Designing a minibinder against SHC-transforming protein 1-like

The target is vertebrate SHC-transforming protein 1-like, or possibly one domain of it: MRPFEDALKQQGVSPPLPDRGGGSPTPPGSSSPPPPPATASSSMEEALRRERWYHGKMSRHDAEQLLQEDGDFLVRESMTSRGQYVLTGLQQQHGKHLLLVDPHGVVRTKDRRFDSVSHLIGYHRDNQLPIISAGSELSLKQPVERQT

The starting binder has 78 residues and three helices: MKKLEREVEEFMDLMIKQLLIFLEEQGNFTFEDAWNYFLFFLEEFAEEKGISERYERRVKRIFRKRMKIEYNEWKKRQ

Binder helix 1 lies across the target's L99, P103 and H104, with binder E25 forming a salt bridge to target R76. Helix 2 faces the target's basic R108, K110 and R113. All structures and outcomes here are predictions, with no measured affinities behind them. Each step mutates the running best, initially the starting design, and only improvements are carried forward.

Step 1 makes E24->D and F40->G, and predicted binding is weaker. Either acid at binder position 24 only grazes target R60 and T80, whereas glycine loses the packing of binder F40 against target K110. That loss, together with glycine's poor helix propensity, is the likelier cause.

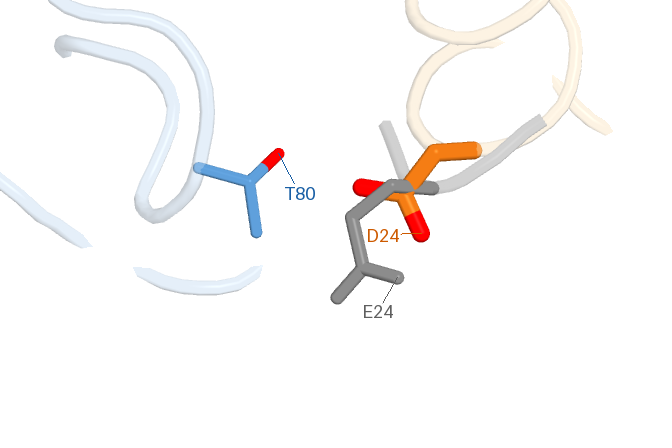
E24->D beside target T80, with the old side chain gray, the new one orange and target residues blue. Each close-up shows one of several predicted models, with close polar atoms joined by dashes; the text follows the consensus of the predictions, so the two can differ.

Step 2 pairs G27->A with D33->G, and computed binding goes down sharply. The original residues merely brush target R60 and A134, respectively, and the variant cannot be placed reliably. The contacts explain little, though a glycine may destabilize helix 2.

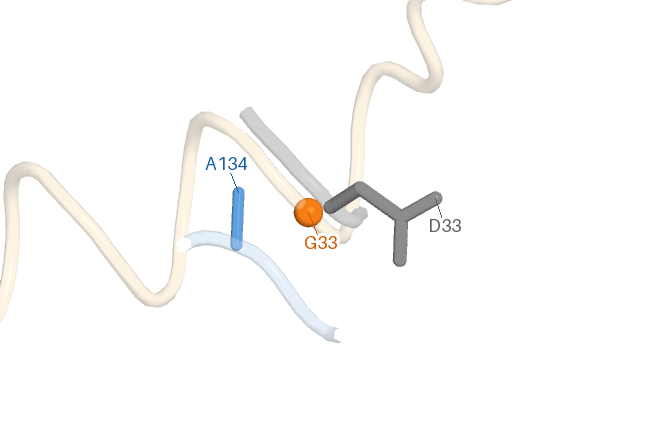
D33->G near target A134, with the variant laid onto the earlier pose.

Step 3 introduces I21->V and I62->T, and the modelled interaction gets stronger, so both are kept. The smaller valine still rests against target S81, Q84 and L99, while binder position 62 makes no lasting contact. Binder E24 gains a backbone hydrogen bond to target R60, and binder F22 leaves target A134. Valine may let helix 1 settle more comfortably, but neither mutation is tested alone.

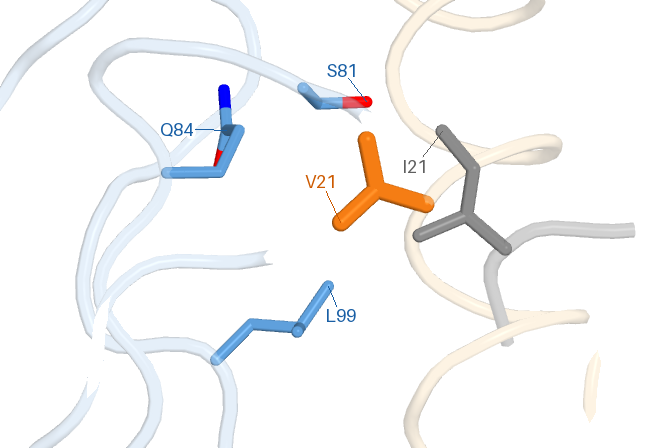
I21->V among target S81, Q84 and L99.

In step 4, the combination of F11->E and F41->S is predicted to be very damaging. In the running best, F11 lies against target H104, and F41 covers target D102, P103 and R108. The variant has no dependable binding mode, plausibly because polar side chains cannot replace those broad aromatic surfaces.

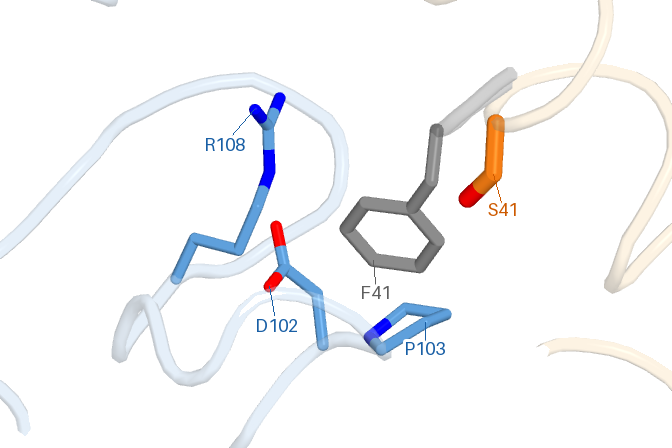
F41->S beside target D102, P103 and R108.

Step 5 makes L14->V and V21->D, and predicted binding is much weaker, with no reliable placement. Binder L14 only skims target P103 and H104, but binder V21 sits against target S81, Q84 and L99. Burying a charge beside that leucine would probably be costly, and valine at 14 may also weaken the helix.

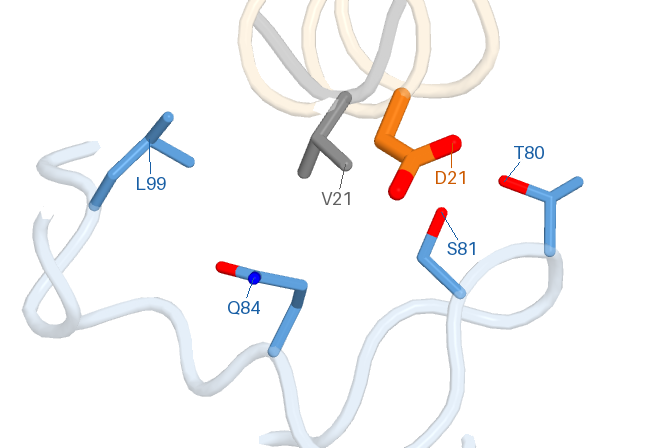
V21->D laid onto the earlier pose, with target T80, S81, Q84 and L99.

Step 6 brings G27->P and E48->R, a pair expected to enhance affinity, and both join the running best. Proline packs against target R60, which glycine hardly reached, and may stiffen the loop. Binder E48 has already lost its initial salt bridge to target R113, and arginine puts a like charge near that residue, which is no obvious help. The binder shifts, bringing its Q18, F29 and F38 against target D102, A134 and P103, respectively. Binder V21 stops packing against target L99, as does binder E25 against target S78. The new packing may outweigh these costs.

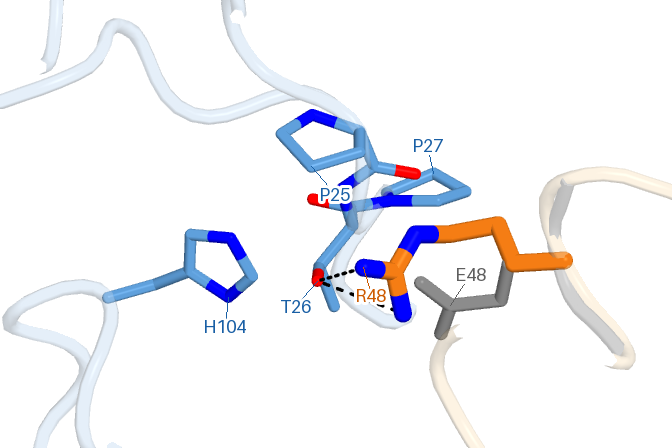
E48->R with target P25, T26, P27 and H104, the old binder laid onto the new pose.

With L14->V and F41->D in step 7, computed binding drops steeply. Binder L14 and F41 both rest on target P103 beforehand, and the variant's position is uncertain. Aspartate removes a ring and would bring negative charge near target D102, a plausible penalty, although the valine may contribute.

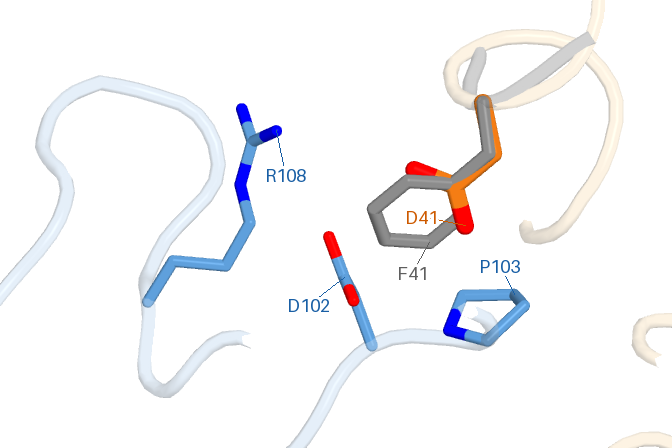
F41->D laid onto the earlier pose, with target D102, P103 and R108.

Step 8 tries Q18->H and N72->D, and the modelled interaction gets weaker. Histidine keeps glutamine's packing and its hydrogen bond to the backbone of target V101, but loses the bond to target Q84, which may explain the decline. Binder position 72 stays off the interface. As the pose shifts, binder L14 leaves target P103, while binder V21 and E24 meet target L99 and T80.

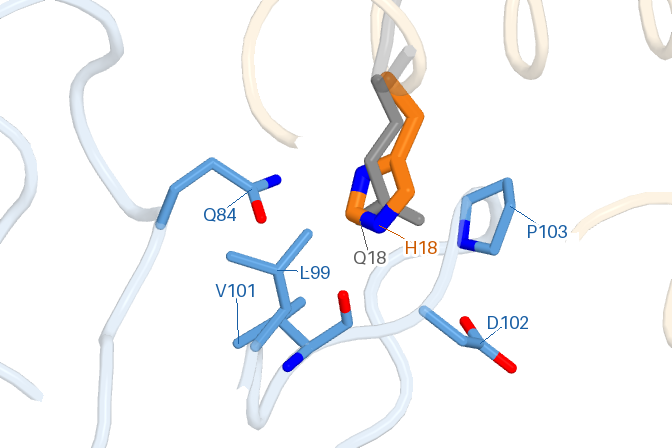
Q18->H among target Q84, L99, V101, D102 and P103.

Step 9 combines Q18->H with D33->V, and predicted binding is much weaker. The bond to target Q84 disappears again. In a shifted pose, binder V33 grazes target A134 and binder V21 meets target S81. The steeper fall than in step 8 suggests a cost from valine in helix 2, but the contacts do not account for it.

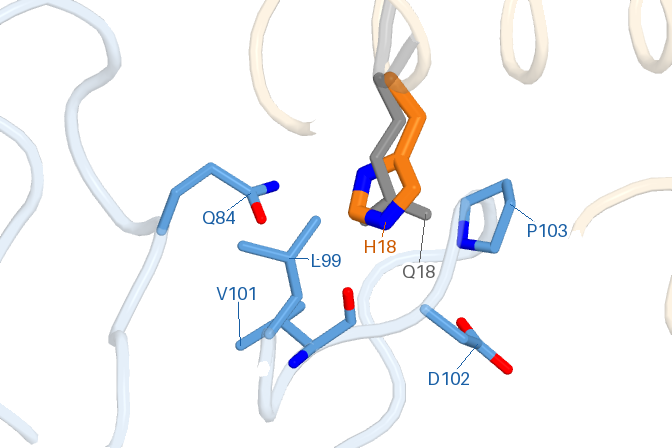
Q18->H with target Q84, L99, V101, D102 and P103, the old binder laid onto the new pose.

Step 10, V8->I with Y55->M, is predicted to be tolerated, leaving computed binding about the same. The pose moves, but binder I8 only brushes target L8, and position 55 has no stable contact before or after. Neither mutation is kept.

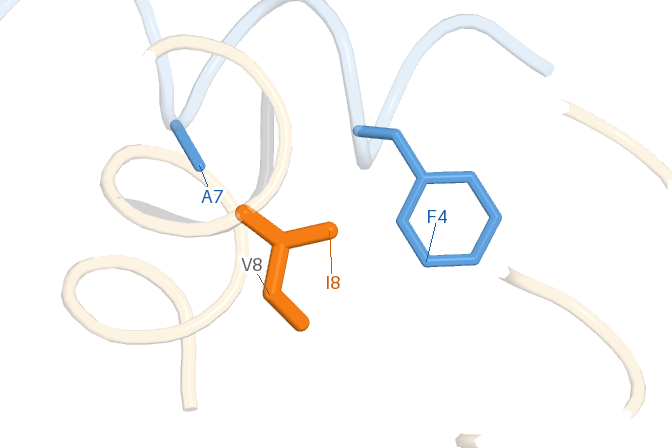
V8->I near target F4 and A7, the old binder laid onto the new pose.

Step 11 makes E9->A and M15->A, and computed binding goes down markedly. Binder position 9 does not engage the target. Alanine at 15 still touches target P103, in a shifted pose that returns binder V21 to target L99. A methyl group presumably covers the proline less fully than methionine does.

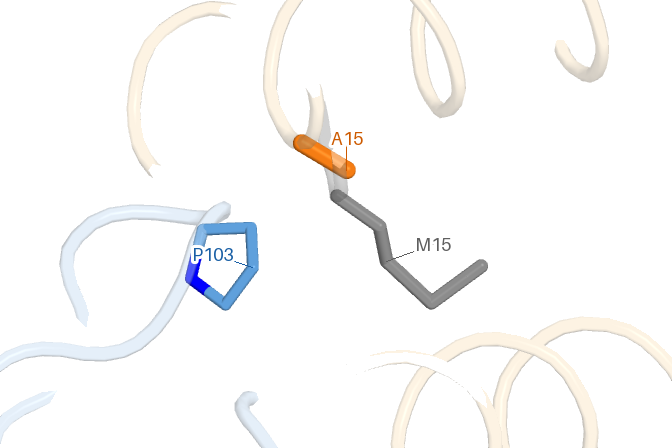
M15->A beside target P103.

In step 12, E7->K and E25->Q are expected to reduce affinity greatly, and no trustworthy pose emerges. Binder E7 has no persistent partner, whereas binder E25 pairs with target R76, hydrogen-bonds to target S78 and lies against target V86 and L99. Glutamine has a similar shape but no charge, so losing the salt bridge is the likeliest explanation.

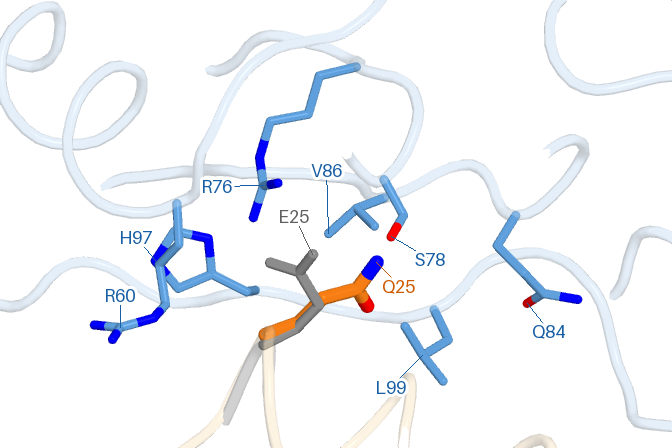
E25->Q laid onto the earlier pose, with target residues including R76, S78, V86 and L99.

Step 13 introduces E7->Q and K17->R, and predicted binding is weaker. The pose shifts, but neither position holds a lasting contact before or after, so the contacts leave this result unexplained.

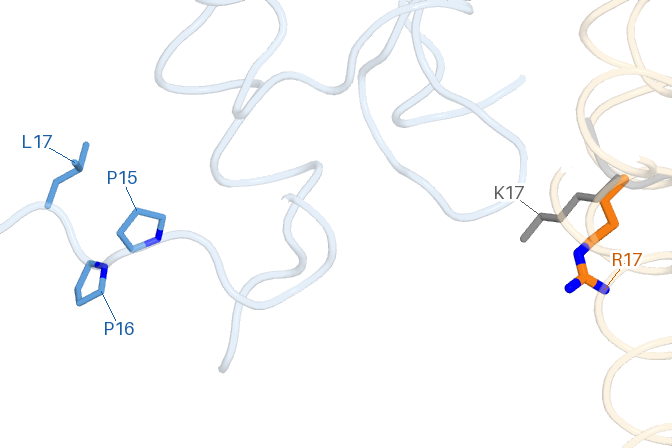
K17->R with target P15, P16 and L17.

With L14->I and F41->M in step 14, the modelled interaction gets much weaker. Isoleucine still meets target P103. Methionine retains target D102 and P103 and adds a backbone hydrogen bond with target H104, but loses target R108. The shifted binder gains some packing along helix 1, yet its Q18 and V21 lose their hold on target Q84, and its F40 leaves target K110. A flexible chain may brace the interface less well than a flat ring.

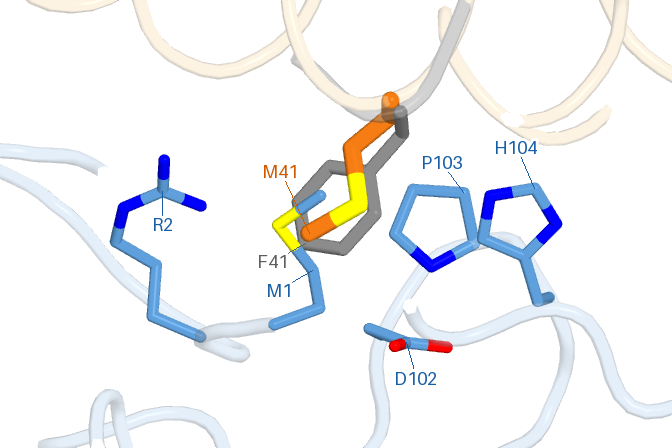
F41->M with target M1, R2, D102, P103 and H104, the old binder laid onto the new pose.

Step 15 makes F11->Y and F22->L, and computed binding goes up, giving a new running best. Tyrosine reaches target P103 as well as H104, and leucine preserves the contact with target L99. In the adjusted pose, binder L14 meets target H104, binder V21 regains target L99 and binder E24 hydrogen-bonds to target T80, although binder Q18 leaves target D102. Helix 1 seems to fit more closely, through either mutation or both.

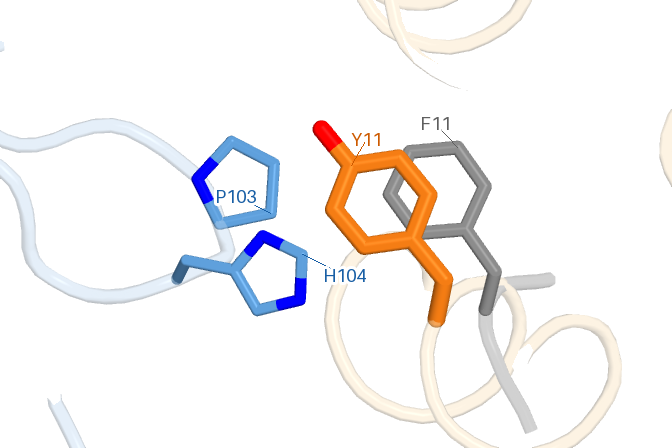
F11->Y beside target P103 and H104.

Step 16 applies E9->A and M15->A to this new background, and the pair is predicted to be damaging, though less so than in step 11. Binder position 9 remains uninvolved and A15 still touches target P103, but binder L14 loses target H104. The longer methionine again appears to fill this space better.

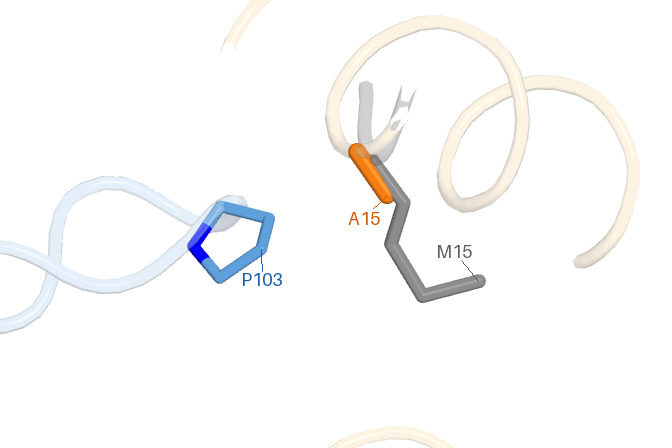
M15->A next to target P103.

Step 17 pairs F41->V with R48->L, and predicted binding is much weaker. Valine reaches target P103 but not D102 or R108. Leucine removes the like charge near target R113 while scarcely touching it. Despite some new contacts, the shifted binder loses those of its Q18 and V21 with target Q84 and of its L14 with target H104. Losing the ring probably outweighs any electrostatic relief.

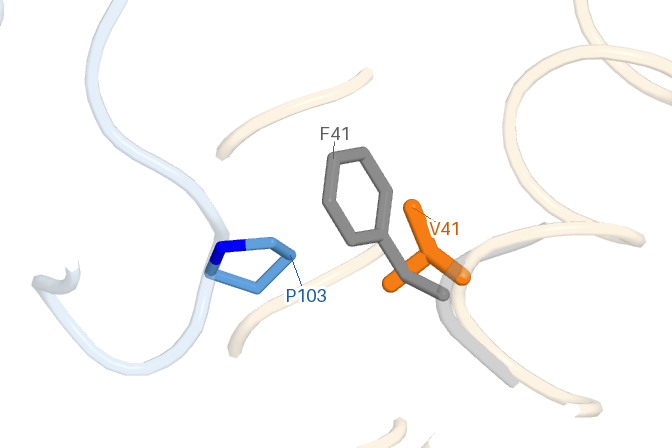
F41->V beside target P103, the old binder laid onto the new pose.

The overall best design comes from step 15 and carries F11->Y, I21->V, F22->L, G27->P, E48->R and I62->T. Its interface is confidently modelled, and its predicted binding is much stronger than that of the start.

Its sequence is: MKKLEREVEEYMDLMIKQLLVLLEEQPNFTFEDAWNYFLFFLEEFAERKGISERYERRVKRTFRKRMKIEYNEWKKRQ

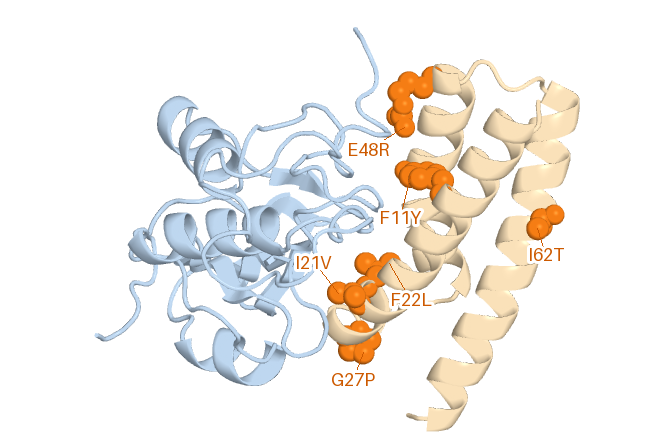
The final complex, with the target pale blue, the binder pale orange and side chains that differ from the start as orange spheres.

The predictions favor a binder that surrounds target P103 and H104 with substantial nonpolar and aromatic side chains, here Y11, L14, M15, F38, F41 and F45. Every replacement of F41 accompanies a large fall in computed binding, although each comes with a second mutation. Around target L99, they favor nonpolar binder residues such as V21 and L22, plus a glutamine at 18 that links target Q84 to the backbone of target V101.

Toward the basic parts of the site, the preferred design has acids at binder position 25, facing target R76, and position 44, facing target R108 and R113. Binder P27 and F40 supply packing against target R60 and K110. The paired mutations suggest avoiding a charge at binder position 21, a neutral residue at 25, histidine at 18, a short side chain at 15, glycine within helix 2 and loss of the ring at 41.